# Designing a minibinder against a WxL domain

The surface this binder covers is a long stretch of beta strands, with a hydrophobic pocket partway along and loops at the ends. It belongs to a WxL domain-containing protein from Bacillota. The 90-residue minibinder pairs its third and fourth strands with the target's through backbone hydrogen bonds, and rests a helix alongside.

Target sequence: MLTSDTKLDQMKVTVPIRLHFAVLNKETGAAEDAPLQFKAPHKDKYAIAVDKDSSVGVKVTAVKFEKPLNGAWTLADDDTAAQAITDNPKTVAIKLNNKWMKLGDNTFEAAEQLKIAPNSSKSLVLDGSASKSTIPEKTKGIYEKAFNVTYTLEMDKADPTPAP

Starting binder: QRFIFNFKLTDNIELEPSPEGIKIRIKQPLDVFLIDDDDDDDLEEFESSFDAVETAEIDYDSGGDLSLKIKRKKGKPSSFLLNLRVEPLQ

The two are predicted to dock like this:
């Protein structure tokens, strides 16, 4: 029998499970040395939502980037590194929550963590930069897997502290 | 020595329960659309692909009950119910 003093933590969260981006030729009239275009979905399309009935918030503590088997895409460290590449259009730098991502583990410090309170949502903002390469002639729009991305979600609960 | 259990619930979702709660790892593809031309039809297709976002709804309580609902763009939603039994300490 549960009493009114018993507290059960409940985490109720909805997360997106597929992300996309695009790399396109530069716009007509762009500078000759402009990078390829990087297009990400509007920030509102990929939100993490915590239900009003959740007794705790949710925080994103880490993100892991991995190359898929036989993956053709290269992850550069930042926009400068991506834009130094002129001979591989499958080069991209990726930013999540204003932090450049690298292959392997990307751990967010507490101040960097995306924290979502009950009855709210926050966008998982995807941004990035493409290279200064040339996309081969007759490349048709085809989705391919660039990376596997693993998000780590944890309960975000305040530690109840008695007065000192 | 303590044992930490990682449960691979699906190919994409892994659970790591702990005394403080639960860590949930969600593995997802990051797909890329590579285009030679700035074709308005291709860009419209790209942007419209986000109108029905695939999601996972995760409902977990400290008593060990887990509900997972996966909503995909095509096909029927998948649902999983799992009870991770938790005995009170006495």

All structures and binding effects here come from computation, not measurement. Each candidate adds three substitutions to the parent, the best design so far. Residues are the binder's unless marked as the target's.

1. Are I26->M, A56->S and I58->F worth making? Probably not: predicted binding falls sharply, and the parent stays. In the parent, all three positions pair with target strands, with I26 against target V15 and L153, and I58 against target V13. The candidate cannot be placed reliably on the target, so its contacts offer no explanation.

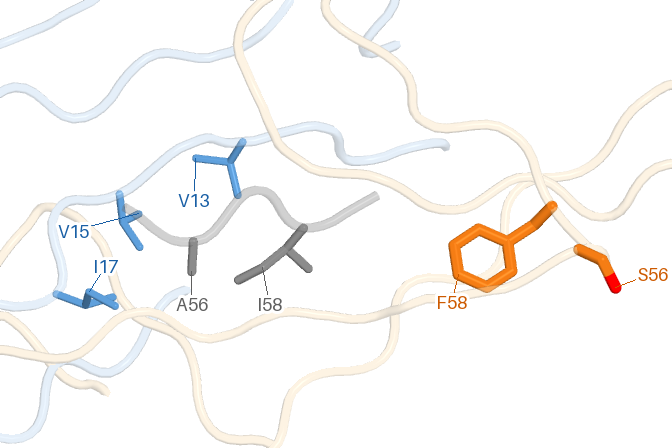
A56->S and I58->F overlaid on the parent's pose near target V13, V15 and I17, with old side chains gray, new ones orange and target residues blue. Only one of the repeated predictions is pictured each time, with dashes for its possible hydrogen bonds; some don't hold up in repeat predictions, and the text doesn't count them.

2. Up, down or flat: where do Q28->A, D31->E and F33->L take binding? Up, by prediction, and this becomes the parent. A28 gives up a hydrogen bond but still touches target I17 and Y151. The longer E31 keeps the salt bridge to target R18 and adds a hydrogen bond to target H20. L33 stays against target G141, I142 and Y143. No single substitution can claim the gain.

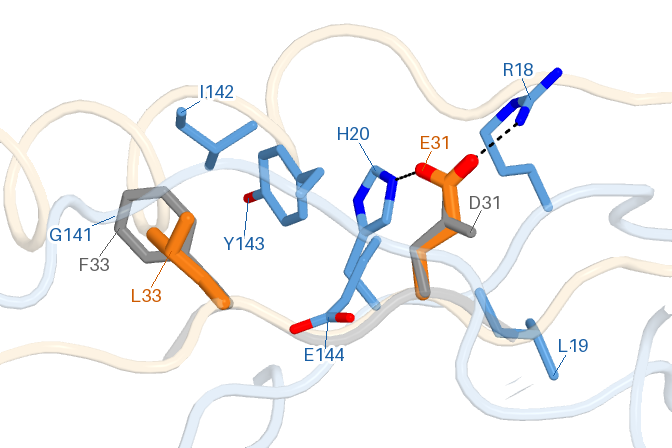
D31->E and F33->L beside target R18, H20, I142 and Y143.

3. What happens with L33->V, E54->Q and D59->V? Predicted binding decreases, so none is kept. V33 retains leucine's contacts, but neutral Q54 loses a salt bridge to target R18, and V59 loses a hydrogen bond to target Q10. Those polar losses may account for the decline.

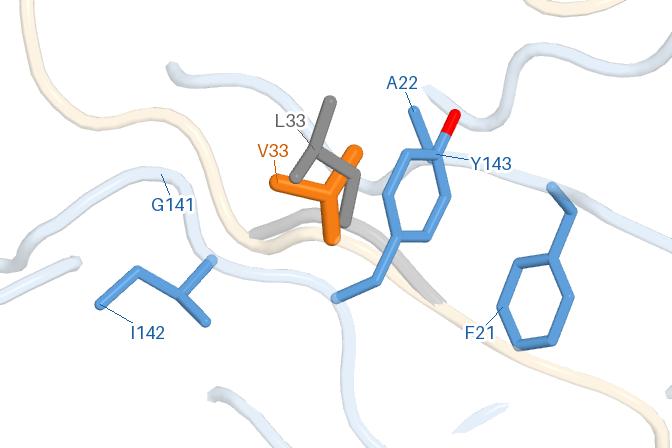
L33->V among target F21, A22, I142 and Y143.

4. Do E31->R, D36->Y and Y60->F leave affinity intact? Yes, computed affinity is about the same, and the parent stays. R31 replaces the salt bridge to target R18 with a nearby like charge. Y36 trades a hydrogen bond for wider packing on the target's I135 to T139 loop, which might compensate. F60 still meets target M155.

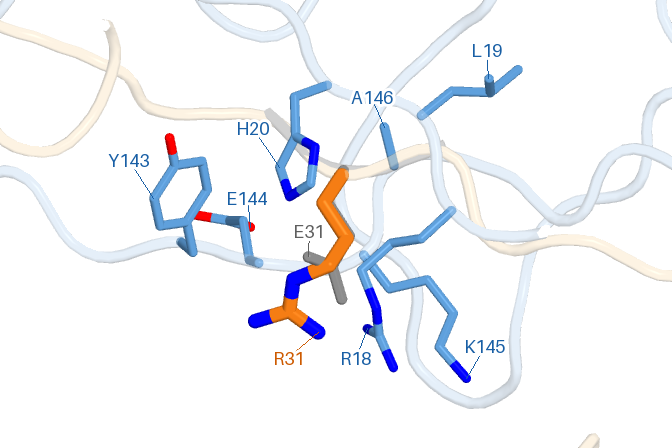
E31->R near target R18, H20 and Y143.

5. Would skipping E20->H, D36->W and E57->M mean missing a better binder? No, this candidate is expected to bind about the same and is set aside. W36 spreads across the target's I135 to T139 loop and M57 reaches target K12, while H20 loses a hydrogen bond to target K157. The extra packing brings no apparent net benefit.

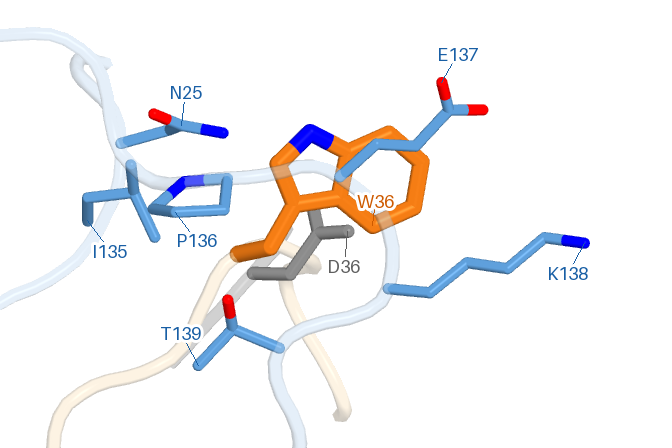
D36->W beside target N25 and the loop from I135 to T139.

6. Would swapping the parent for the I24->L, R25->K and E31->D candidate improve binding? No, the predicted move is sideways, so the parent remains. L24 adds packing against target L153, while K25 only grazes target T150 and T152. D31 keeps the salt bridge but loses the hydrogen bond to target H20, suggesting that bond is dispensable.

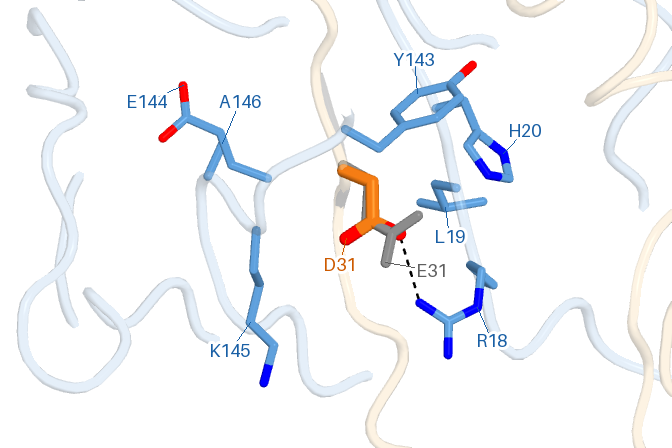
E31->D near target R18, H20 and Y143.

7. Is it worth introducing V32->N, E57->F and D61->L? Probably not: binding is predicted to fall, and they are discarded. V32 nestles against target F21, W73, E144 and A146. N32 packs against only the first two and puts a polar amide beside their aromatic rings, a plausible cost. F57 gains contact with target K12, and L61 keeps the same neighbors.

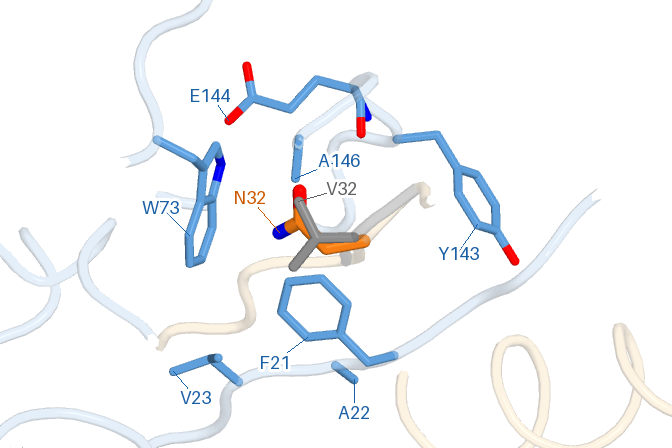
V32->N among target F21, W73, E144 and A146.

8. Do I26->S, K27->E and L33->V send binding up, down or nowhere? Far down in the prediction, and the parent stands. In the parent, I26 lies against target V15 and Y151, K27 against target N148, and L33 against target Y143. Small, polar serine seems a poor replacement for that isoleucine, but without a dependable model of the complex, the cause stays uncertain.

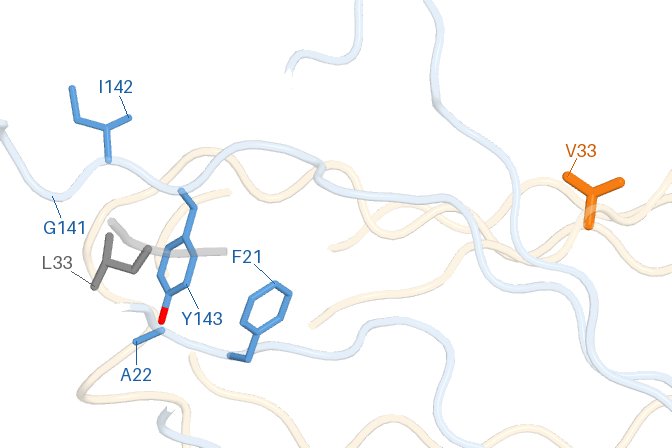
L33->V overlaid on the parent's pose near target F21, A22 and Y143.

9. What do D37->S, F50->L and Y60->W do to binding? Modelled binding stays put, as does the parent. L50 keeps packing against target P41 but no longer against target H20 or K45. W60 preserves the backbone pairing with target M11 and the contact with target M155. Position 37 only brushes the target either way.

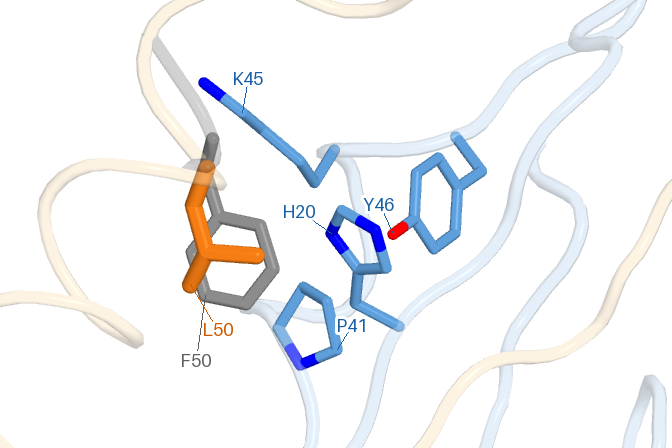
F50->L beside target H20, P41, K45 and Y46.

10. Is affinity unchanged by P29->H, V32->L and A56->Y? No, predicted affinity drops steeply, and the candidate is rejected. H29 and Y56 both gain contact with target I17, and L32 adds target V23, so the contacts do not explain the fall. All three side chains grow, which could strain the closely paired strands.

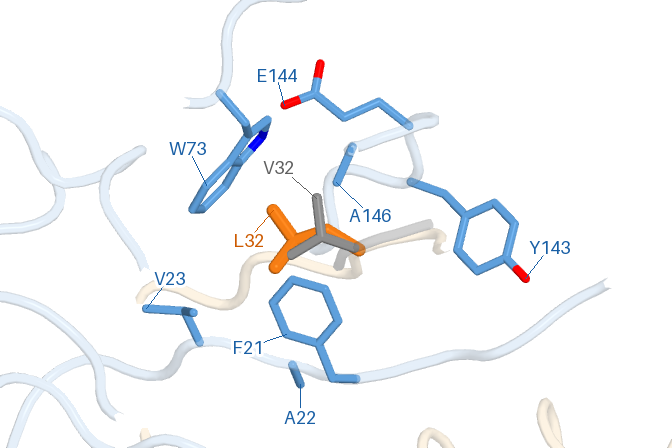
V32->L among target F21, V23, W73 and A146.

11. Would leaving out L30->F, D36->L and E54->V mean overlooking a better binder? No, computed binding declines, so they are left out. F30 occupies leucine's hydrophobic pocket and also reaches target L126. L36 loses a hydrogen bond to the backbone of target K138, and V54 loses the salt bridge to target R18. The echo of candidate 3 suggests that bridge matters.

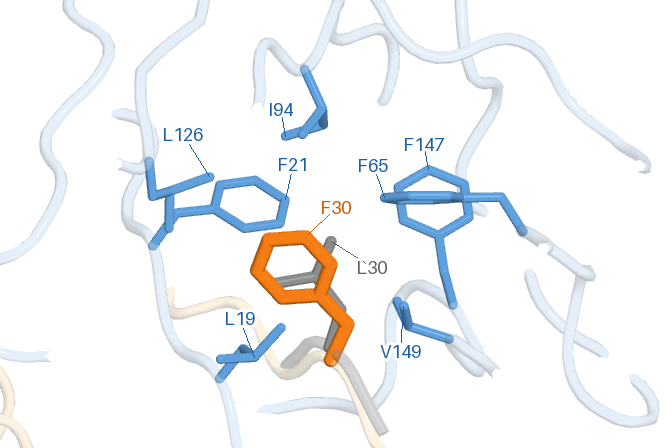
L30->F among target L19, F21, F65, I94, L126 and F147.

12. Would adopting I26->V, F50->T and A56->V improve on the parent? No, predicted binding is level, and the parent continues. V26, beta-branched like isoleucine, keeps its contacts with target V15 and Y151. V56 picks up target I17, while T50 makes no lasting contact, hinting that the ring at position 50 is not essential.

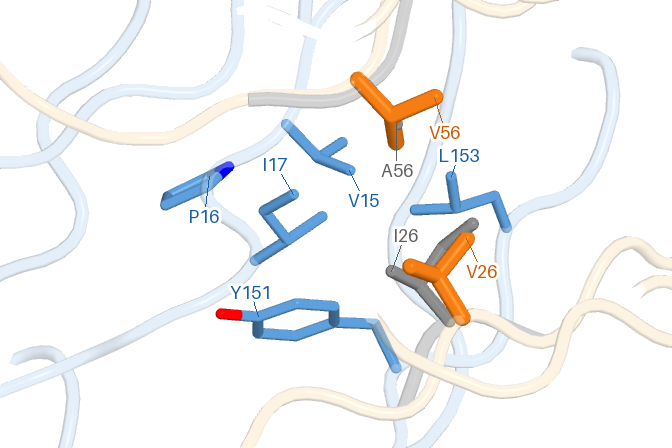
I26->V and A56->V near target V15, I17 and Y151.

13. Are D37->N, F50->L and E54->D worthwhile? Not for binding: little change is expected, and the parent is retained. N37 has no stable contact, and L50 again packs less widely than phenylalanine. D54 is shorter than glutamate but preserves the salt bridge to target R18, so charge may matter more than length here.

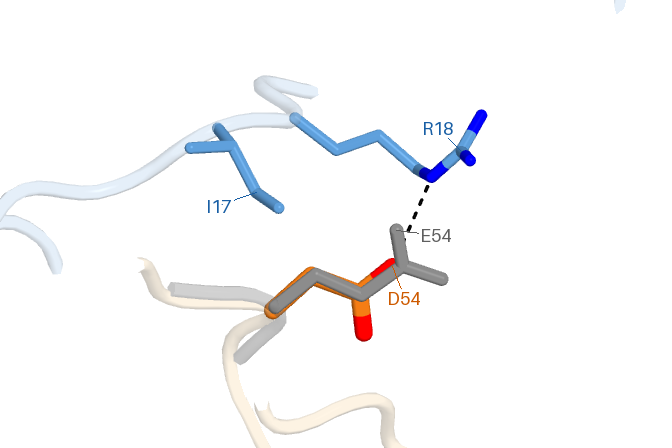
E54->D beside target I17 and R18.

14. Up, down or flat: how does binding respond to I4->Y, I35->F and E45->K? Up, as computed, making this the new parent. K45 hydrogen bonds to the backbone of target G141, where glutamate made no persistent contact; lysine can donate a hydrogen bond, while a carboxylate cannot. F35 rests against target L24 as isoleucine did, and position 4 stays off the interface. The new bond may help, but its effect is not isolated.

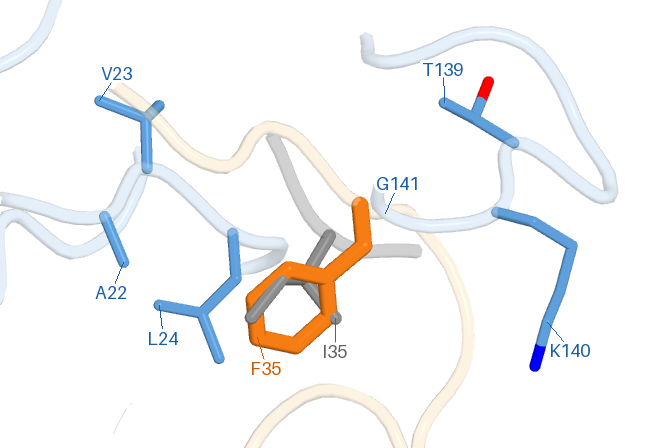
I35->F near target V23, L24 and G141.

15. What happens to binding with D51->N, A56->V and S62->K? It is predicted to decrease, and the parent holds. K62 loses serine's hydrogen bonds to target D9 and brings a positive charge close to target K7. That seems the likeliest cause, since N51 only skims target K45, and V56, touching target I17, was tolerated in candidate 12.

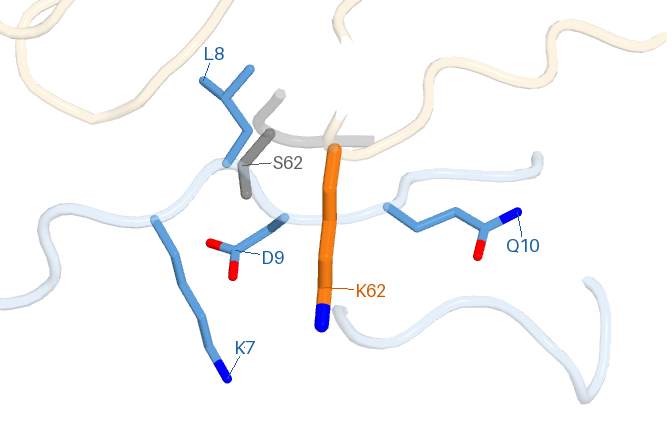
S62->K near target K7, L8, D9 and Q10, with the parent overlaid on the candidate's pose.

The best design overall is candidate 14, which carries Q28->A, D31->E and F33->L along with I4->Y, I35->F and E45->K. It is predicted to bind better than the start, and its interface is modelled with confidence.

Final binder: QRFYFNFKLTDNIELEPSPEGIKIRIKAPLEVLLFDDDDDDDLEKFESSFDAVETAEIDYDSGGDLSLKIKRKKGKPSSFLLNLRVEPLQ

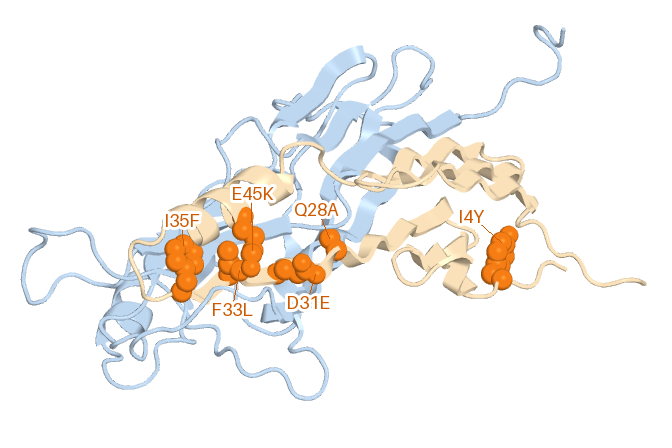
The final complex, with the target pale blue, the binder pale orange and side chains that differ from the start as orange spheres.

So what does this target want? The predictions favor extensive backbone pairing, carried by binder positions 24 to 35 and 54 to 62. Because substitutions came in groups, the side-chain preferences are inferences. They point to a hydrophobic core of beta-branched isoleucine or valine at 26, leucine in the pocket at 30, and valine at 32 against target F21 and W73. Around it, they favor an acid at 54 for target R18 and serine at 62 beside target D9. Alanine at 28, leucine at 33, phenylalanine at 35 and lysine at 45 all accompany predicted gains.

There appears to be more freedom at 31, 36 and 50, and among aromatic residues at 60. The predictions argue against methionine or serine at 26, a polar or larger residue at 32, valine at 33, a neutral residue at 54 and a positive charge at 62. Adding bulk along the paired strands can create contacts without improving predicted binding.